An exposed strand bordered by charged residues poses a mixed chemical problem. Its backbone offers hydrogen bonds, but a binder must compete with water for them while accommodating nearby acids, bases and nonpolar side chains. The site here combined such a strand with loops and a helix, on the dinitrogenase iron-molybdenum cofactor biosynthesis domain-containing protein of a Syntrophomonadaceae bacterium.

Target sequence: MKNIAICSSDDKPTAMVDGRFGRCPYFMVWNCDSSEFKSVENTGIDAAHGAGTGAAQVLLQNKVGAILTTRIGPKAFQVLNAAGIKVYQGQDDISVQELLEKYLNQQLQELKQPNN

Starting antibody Fv: VH: EVQLVESGAEVKKPGASVKVSCKASGYTSTLYAMHWVRQAPGQRLEWMGWIKPFIGKTKYSQKFQDRVTITRDTSASTAYMELSSLRSEDTAIYYCARDSIGRVYLSRIWRLLPFAYWGQGTLVTVSS VL: QSALTQPASVSGSPGQSITISCTGTSSNDLGKHRVSWFQQHPGKAPKLMLYDASERPSGVSSRFSGSKSGNTASLTISGLQAEDEADYYCSSHKDLSNTVFGGGTKLTVL

Predicted structure:
């Protein structure tokens, strides 16, 4: 079972979504088997060649198989796609926990190409 | 705050079935399992099974798997437990209980709090 | 499915500390599972006192502490008070698959 990452404004499941894939301060990483979140700092924000590529590396290090984000640029999408990480369309006006519920209810559309 | 309210007490004859409901109110999430646990008078707690309300996946204890069915109606925030082929030894208080999540002290982990919320219990009496 | 092993009863005087043990089985090794503890007063639903062997939910007194070593978990209640008189149950959880409760321990405050 692969983990699910959500772009987050803070390090808790009740935080508001931060829909900027490369620039969100945290990822909340959901483990479907244990039903637990882990907060992960997005150290990729400081990457020299683009926060989107740095963020993708953080996801790989955390065994993420799907990411829920509102916006993702072409370079980041290409890296995630090559790594087999699926990207789903998120929204910014709800909490991390609520967005996960939408994903688990099959209410989010998979992105087949970048949207930023 | 989550509150779990169960259906009222039931009196049943041997061989019948009973269906107990458990309605969640307050802020609730479909992410966490709802359990059913019974306790016969003066006896220990017995875990019967759980449902993950969102996906409808269930897990039953081996003792009850042939007689128990756990279902849910997510639009009503309600879980159900049905126990068939009742016998007198099934006389017990039946509890629903829901998991939650909490932060592990000084860590980045938000871990399951098993059985964090409990219903008030439903007495089911099986007598001839 | 076998219950986890707990002593049937323990007793203590107000102000003392007491410890309740919970021992797993070969098929339910507590060293590999998460352990929780529940308090149940007569006529009431159980209340979660500890999870993950030693973590307290919000609102639970720091007088309740727990540990796990090998196949044994322990609940310790310090500064024993009359309201601590209740039944105590341990449970084990493997990745949220199955839950097994202990047989329960009646705590009497003398």
């Amino acid at each position: 079972m692969k983990n699910i990452a959500i772009c987050s404004s803070d390090d808790k499941p009740t935080a508001m979504v931060d829909g900027r894939f490369g620039r969100c301060p945290y990822f909340m990483v959901w483990n479907c088997d244990s039903s637990e979140f882990k907060s992960v700092e997005n150290t990729g924000i400081d990457a020299a060649h683009g926060a989107g590529t740095g963020a993708a590396q953080v996801l790989l290090q955390n065994k993420v198989g799907a990411i829920l984000t509102t916006r993702i640029g072409p370079k980041a999408f290409q890296v995630l796609n090559a790594a087999g990480i699926k990207v789903y369309q998120g929204q910014d006006d709800i909490s991390v926990q609520e967005l996960l519920e939408k994903y688990l209810n099959q209410q989010l559309q998979e992105l087949k190409q970048p949207n930023n | 705050e989550v509150q779990l309210v169960e259906s009222g007490a039931e009196v049943k004859k041997p061989g019948a079935s009973v269906k107990v409901s458990c309605k969640a109110s307050g802020y609730t999430s479909t992410l966490y399992a709802m359990h059913w646990v019974r306790q016969a008078p003066g006896q220990r707690l017995e875990w019967m099974g759980w449902i993950k309300p969102f996906i409808g996946k269930t897990k039953y204890s081996q003792k009850f798997q042939d007689r128990v069915t756990i279902t849910r109606d997510t639009s009503a925030s309600t879980a159900y437990m049905e126990l068939s082929s009742l016998r007198s030894e099934d006389t017990a208080i039946y509890y629903c209980a829901r998991d939650s999540i909490g932060r592990v002290y000084l860590s980045r982990i938000w871990r399951l709090l098993p059985f964090a919320y409990w219903g008030q219990g439903t007495l089911v009496t099986v007598s001839s | 499915q076998s219950a986890l092993t707990q002593p049937a009863s323990v007793s203590g005087s107000p102000g003392q500390s007491i410890t309740i043990s919970c021992t797993g089985t070969s098929s339910n090794d507590l060293g590999k599972h998460r352990v929780s503890w529940f308090q149940q007063h007569p006529g009431k639903a159980p209340k979660l006192m500890l999870y993950d062997a030693s973590e307290r939910p919000s609102g639970v007194s720091s007088r309740f502490s727990g540990s796990k070593s090998g196949n044994t978990a322990s609940l310790t209640i310090s500064g024993l008070q009359a309201e601590d008189e209740a039944d105590y149950y341990c449970s084990s959880h493997k990745d949220l698959s199955n839950t097994v409760f202990g047989g329960g321990t009646k705590l009497t405050v003398l």

All structures and outcomes below were predicted by computation, not measured. Numbering is sequential along each chain; binder residues are marked VH or VL, and unmarked residues belong to the target.

Initially, CDR-H3 lay along the target strand around F37, and VL R34 paired with E36. VH L31 and VH F54 rested against the helix carrying L100, E101 and L104. Each variant was compared with the baseline, the best design so far, and its replacements were kept only if it improved on it.

## Variant 1

VH W110K with VL R34H was predicted to perform far below the baseline. VH W110 had packed against K12, P13 and F37 and hydrogen-bonded to the backbones of D11 and F37, while VL R34 had formed a salt bridge with E36. Lysine lacks the broad indole ring and histidine is mostly uncharged, so either replacement could have hurt. No reliable binding arrangement emerged.

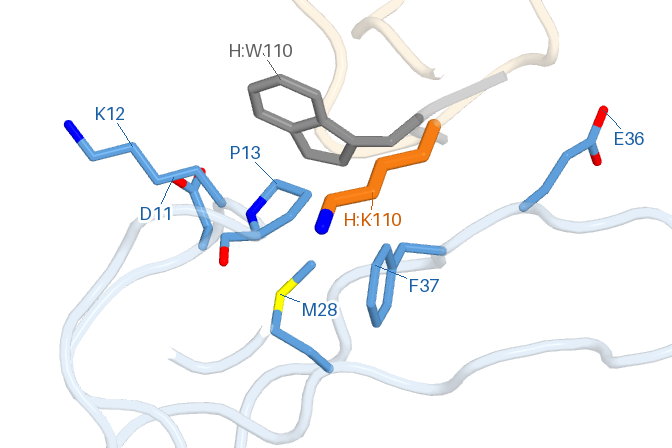
VH W110K laid onto the earlier pose near target D11, K12, P13 and F37, with the old side chain gray, the new one orange and target residues blue. Here and below, any dashes link polar atoms that lie close in one sampled model; a bond that most other predictions lack is treated as absent in the text.

## Variant 2

Predicted affinity went down for VH L31K/R103Q. The leucine had nestled against W30, L100 and E101, whereas lysine only grazed E98 and E101. Glutamine gave up the arginine's salt bridge to D11. The binder shifted, bringing VH I55 and VH K57 to N105, which apparently did not repay the lost packing and charge pairing.

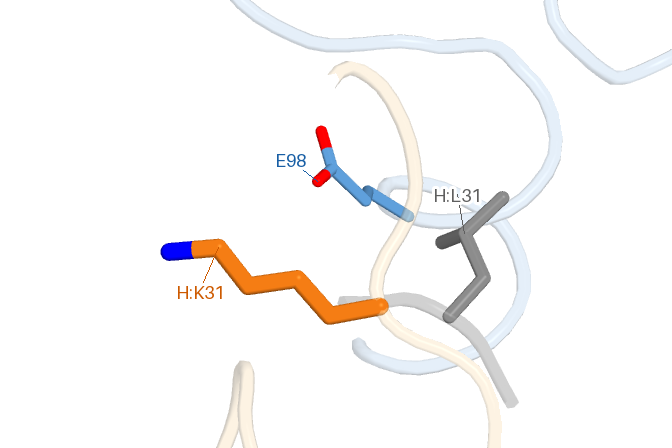
VH L31K near target E98, with the old binder laid onto the new pose.

## Variant 3

VH R103K/R108D left an about equally good binder in the model. Lysine preserved the salt bridge to D11. Aspartate kept the hydrogen bonds to S39 and added packing against K38. Those bonds used the binder's main chain, which probably explains why even a charge reversal was tolerated.

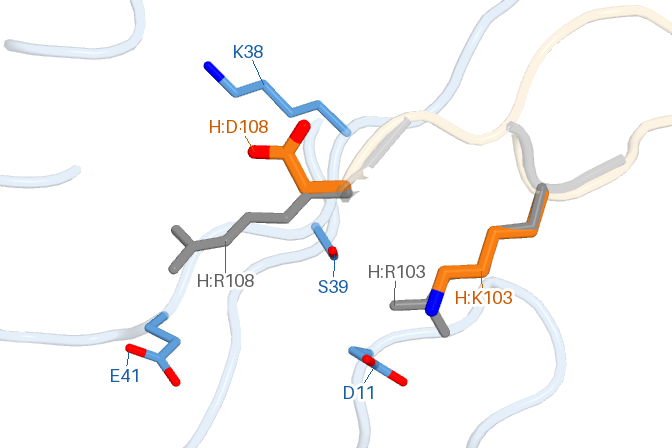
VH R103K/R108D with target D11, K38, S39 and E41.

## Variant 4

With VH F54M/W110I, the complex was expected to form much less readily. The phenylalanine had covered L104 and N105, and the tryptophan had lain against K12, P13 and F37. Removing aromatic rings from both regions plausibly cost too much packing, although the binder could not be placed with enough certainty to show new contacts.

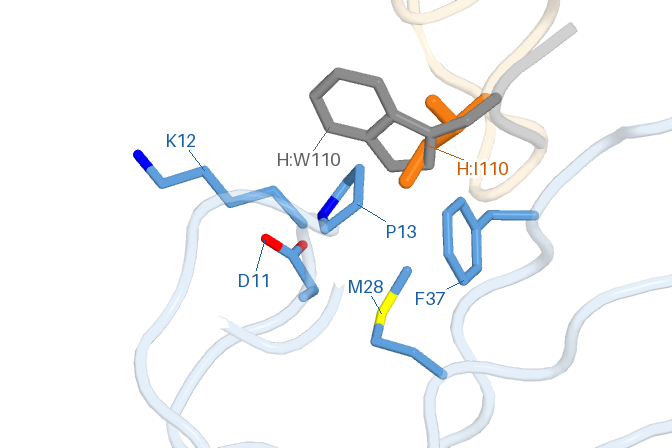
VH W110I with target D11, K12, P13, M28 and F37.

## Variant 5

For VH S29L/W110V, modelled binding deteriorated sharply. Leucine could not reproduce the serine's hydrogen bond to E101, and valine had neither the tryptophan's reach nor its ring NH. The resulting complex was too uncertain to interpret, but the loss of VH W110 was shared with variants 1 and 4, making it the likelier cause.

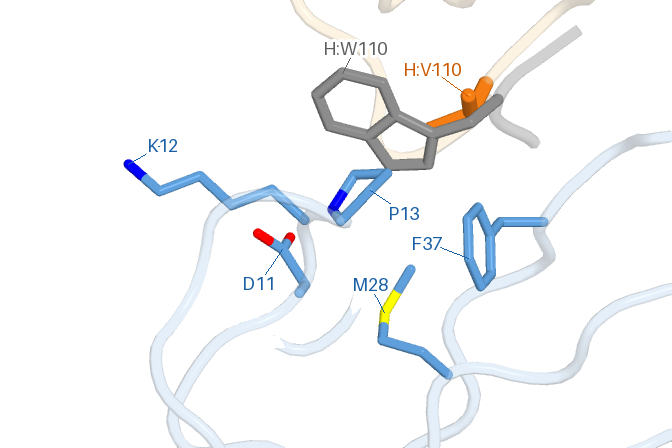
VH W110V laid onto the earlier pose near target D11, K12, P13 and F37.

## Variant 6

The computed verdict on VH T28F/R108G was better. Glycine retained the main-chain hydrogen bonds to S39. The threonine had only brushed E101, and phenylalanine found no lasting partner. Elsewhere, VH L112 gained packing and a backbone hydrogen bond with E36, VH L31 reached Q97, and VH I109 left K38.

Glycine's conformational freedom may have let CDR-H3 settle along the strand, though neither replacement was tested alone. Both were carried into the new baseline.

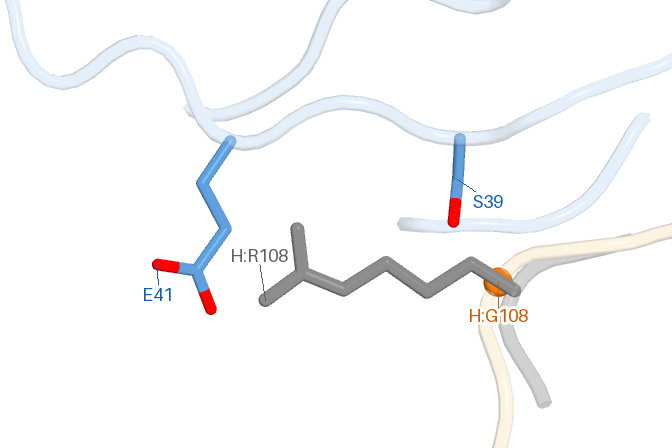
VH R108G with target S39 and E41.

## Variant 7

When VH R103K/R111D was assessed, its predicted binding fell far short of the baseline. The arginines had formed salt bridges with D11 and E36, respectively, and no dependable placement survived. Because VH R103K had been tolerated in variant 3, suspicion fell on VH R111D, which would set one carboxylate against another at E36.

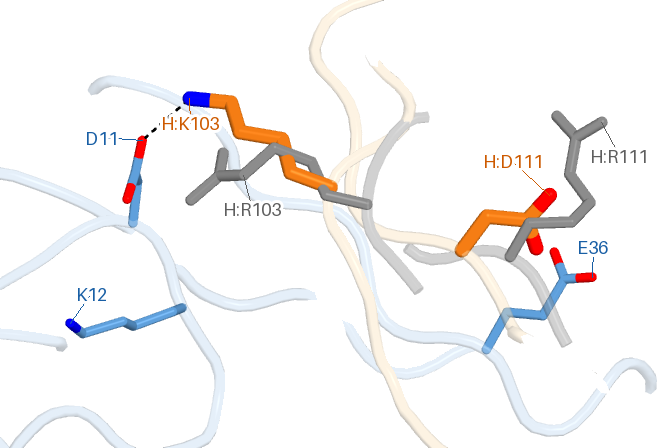
VH R103K/R111D with target D11, K12 and E36.

## Variant 8

Predicted affinity dropped for VH Y32N/R111H. The tyrosine had packed against W30 and hydrogen-bonded to Q97; asparagine did neither. Histidine still touched E36, but offered a hydrogen bond in place of a salt bridge. The binder also slid, separating VH S29 and VH T30 from their bonds with E101 and moving VH F54 from L104 to E98 and K102. Either replacement could have prompted the slide.

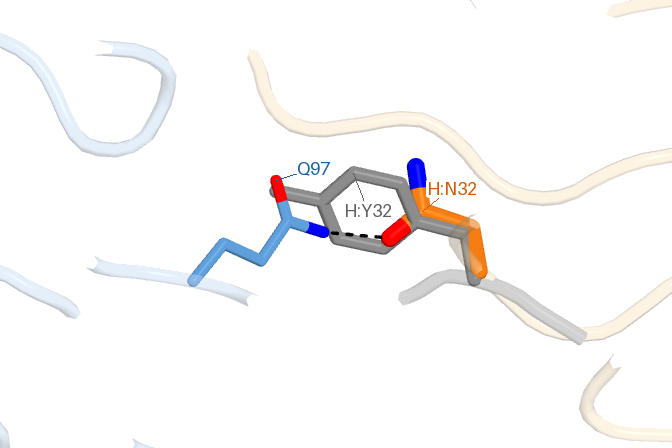
VH Y32N near target Q97, with the old binder laid onto the new pose.

## Variant 9

VH S29N with VL R34H left a weaker predicted binder. Asparagine lost the serine's hydrogen bond to E101 and merely skimmed Q97. Histidine lost the salt bridge to E36, and VH L112 stopped packing there too. A short, largely neutral histidine seemed a poor partner for this acid, although its effect could not be separated from the asparagine's.

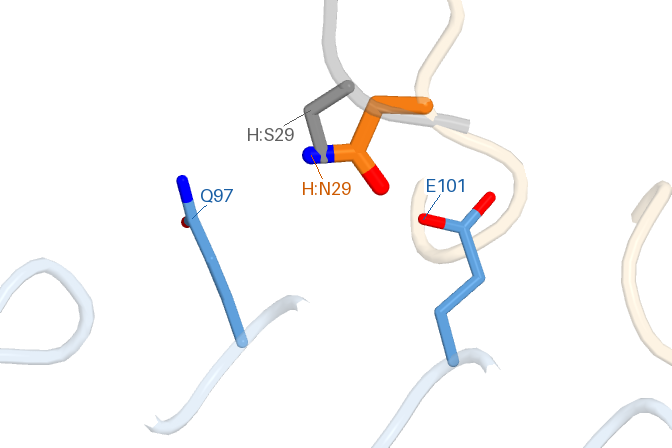
VH S29N with target Q97 and E101.

## Variant 10

After VH T30K and VL L96Y, the complex was expected to form about as readily as before. Lysine kept the backbone hydrogen bond to E101 and exchanged the threonine's side-chain bond for packing. Tyrosine gave up the leucine's contact with S34. Neither lost interaction appeared essential, and the baseline stood.

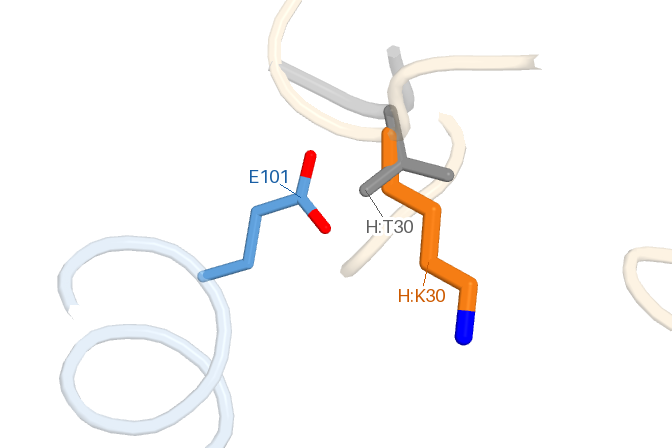
VH T30K with target E101.

## Variant 11

For VH L31Y/W110L, binding was predicted to deteriorate greatly. The binder adopted a different pose: VH L110 lay against Q97 on the helix, away from the tryptophan's seat by P13 and F37. VH Y31 met M1, Y103 and L104, hydrogen-bonding to Y103, instead of occupying the leucine's patch around W30 and L100. As with isoleucine and valine, hydrophobicity alone seemed insufficient to replace VH W110.

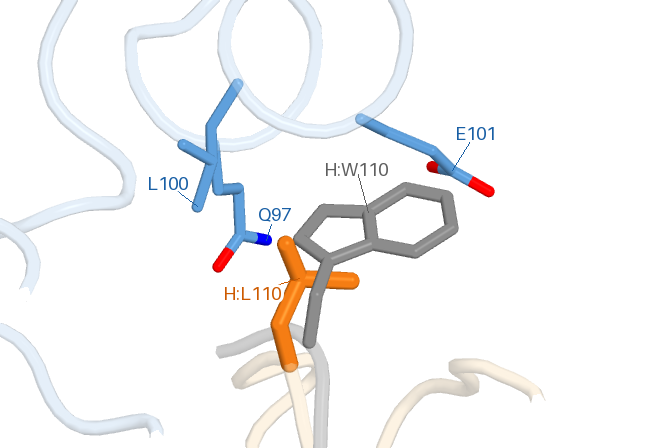
VH W110L near target Q97, L100 and E101, with the old binder laid onto the new pose.

## Variant 12

The computed verdict on VH Y32K/I101S was no clear difference. Lysine traded the tyrosine's contacts with W30 and Q97 for a hydrogen bond to the S35 backbone, while serine lost the isoleucine's packing against P13 and F37. The new bond may have compensated, or these positions may have contributed little; the contacts did not settle which.

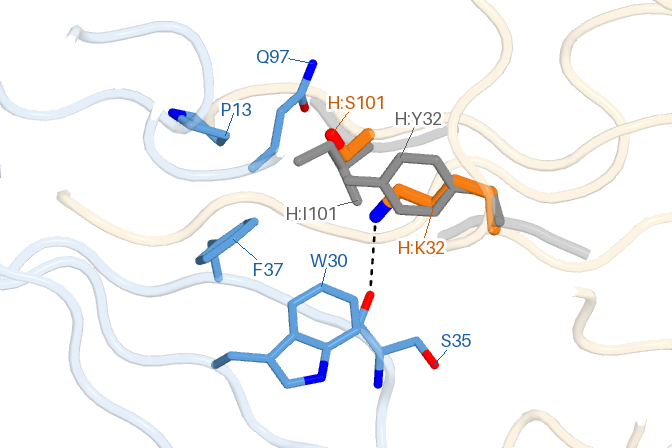
VH Y32K/I101S with target P13, W30, S35, F37 and Q97.

## Variant 13

VH L31N with VL L96I underperformed the baseline in the prediction. Asparagine touched Q97 and E98 but abandoned W30, L100 and E101, and isoleucine lost the contact with S34. The binder shifted, breaking the bonds from VH S29 and VH T30 to E101 and pulling VH F54 off L104. Together with variant 2, this suggested that polar side chains at VH position 31 suited the nonpolar W30 and L100 patch poorly.

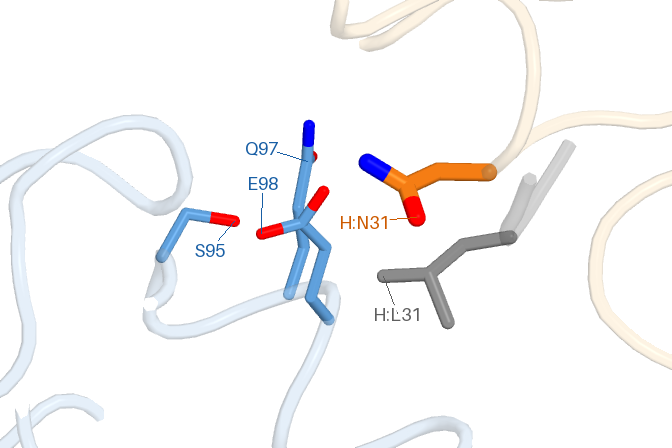
VH L31N near target S95, Q97 and E98, with the old binder laid onto the new pose.

## Variant 14

Predicted affinity declined for VH L112Y with VL L96Y. The leucines had engaged E36 and S34, respectively, but VH Y112 only grazed S35, and VL Y96 scarcely reached W30 and S35. The salt bridge from VL R34 to E36 also disappeared. Since VL L96Y had been tolerated in variant 10, the bulkier ring at VH position 112 was the likelier source of disruption.

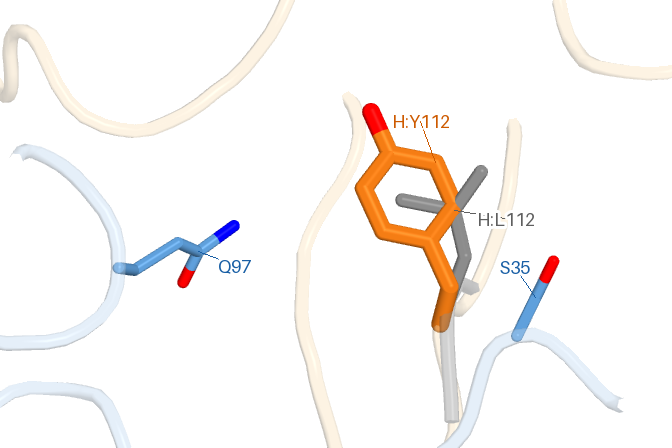
VH L112Y near target S35 and Q97, with the old binder laid onto the new pose.

## Variant 15

VH G108I/L112F left a much weaker binder in the model. Isoleucine packed against K38 but kept only part of the hydrogen bonding to S39. Phenylalanine lost the leucine's hold on E36, and VH L31 withdrew from E101. A branched residue may have restricted the loop, while an aromatic ring again seemed to fit poorly at VH position 112.

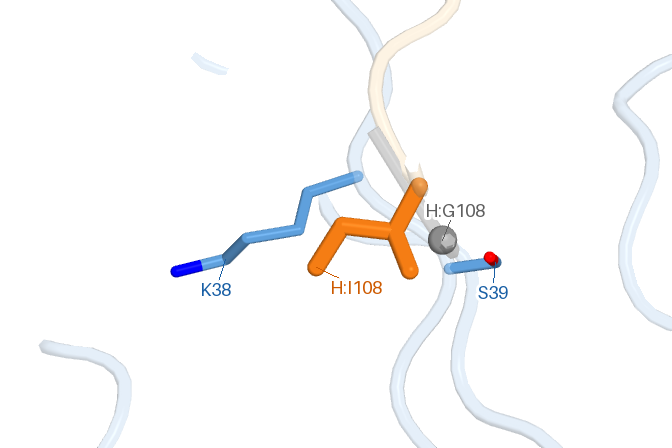
VH G108I with target K38 and S39.

## Variant 16

With VH G108A and VL L96F, the complex was expected to form less readily. Alanine kept the backbone pairing with S39 but lost the glycine's additional bond to it, and phenylalanine lost touch with S34. VH I109 returned to K38 while VH L112 released E36, reversing changes seen in variant 6. Even a methyl group may thus have altered the loop's seating, though the VL replacement could have contributed.

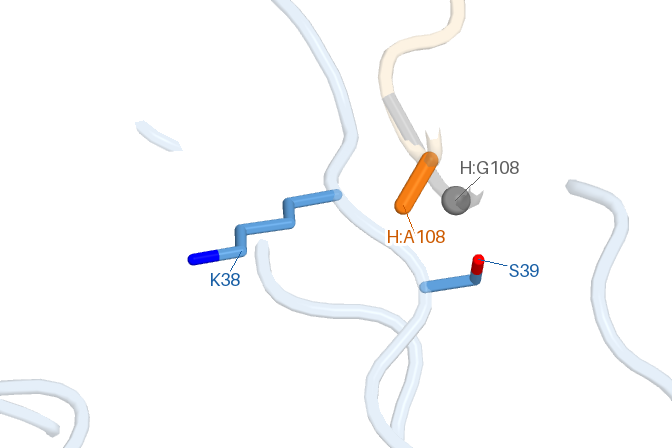
VH G108A with target K38 and S39.

## Variant 17

For VH T30S/A33P, predicted binding improved. Serine surrendered the threonine's hydrogen bonds to E101 and only brushed E101 and N105. Proline lightly touched S35, where alanine had made no stable contact. The gains lay elsewhere: VH K52 hydrogen-bonded to the D33 backbone, VH F54 packed against W30, and VH L112 against S35.

Proline's constrained backbone may have repositioned neighbouring loops, but its effect was not isolated. Both replacements were kept.

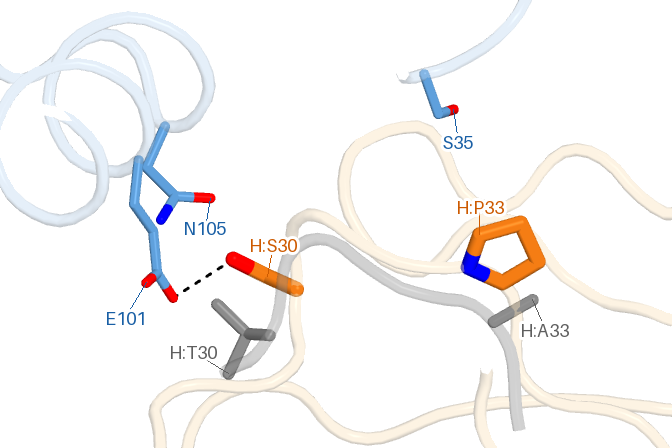
VH T30S/A33P with target S35, E101 and N105.

## The resulting design

The best design was variant 17, carrying VH T28F/T30S/A33P/R108G with VL unchanged. It was predicted to bind far better than the start, with a confidently modelled interface.

Final sequence: VH: EVQLVESGAEVKKPGASVKVSCKASGYFSSLYPMHWVRQAPGQRLEWMGWIKPFIGKTKYSQKFQDRVTITRDTSASTAYMELSSLRSEDTAIYYCARDSIGRVYLSGIWRLLPFAYWGQGTLVTVSS VL: QSALTQPASVSGSPGQSITISCTGTSSNDLGKHRVSWFQQHPGKAPKLMLYDASERPSGVSSRFSGSKSGNTASLTISGLQAEDEADYYCSSHKDLSNTVFGGGTKLTVL

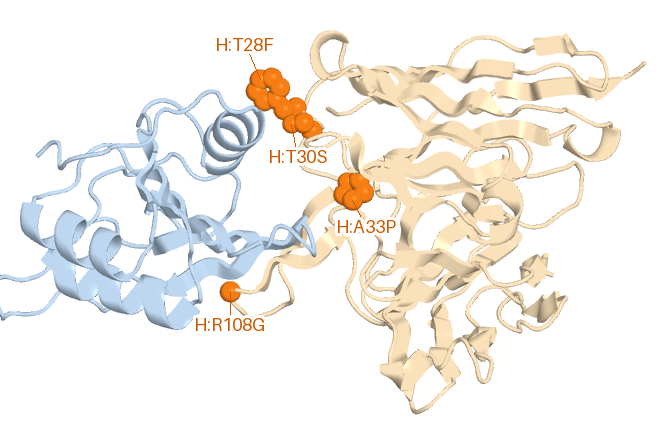
The whole final complex, with the target pale blue, the binder pale orange and side chains that differ from the start as orange spheres.

The predictions favored tryptophan at VH position 110, covering K12, P13 and F37 while bonding to the target backbone; every variant that replaced it fared far worse. They favored nonpolar packing around W30 and the helix, supplied by VH L31 and VH F54. Near the acids they favored positive charge: arginine or lysine at VH position 103 for D11, and VL R34 and VH R111 beside E36, although VH R111 ultimately contributed packing rather than a salt bridge.

Along the strand, the preferred combination was VH G108, bonding to S39 through its main chain, and the aliphatic VH L112 against S35 and E36. VH S30 with VH P33 appeared to help indirectly. Because replacements came in pairs, each preference remained an inference, but the predictions argued against polar residues at VH position 31, an acid at VH 111, aromatic rings at VH 112, and giving up the glycine at VH 108.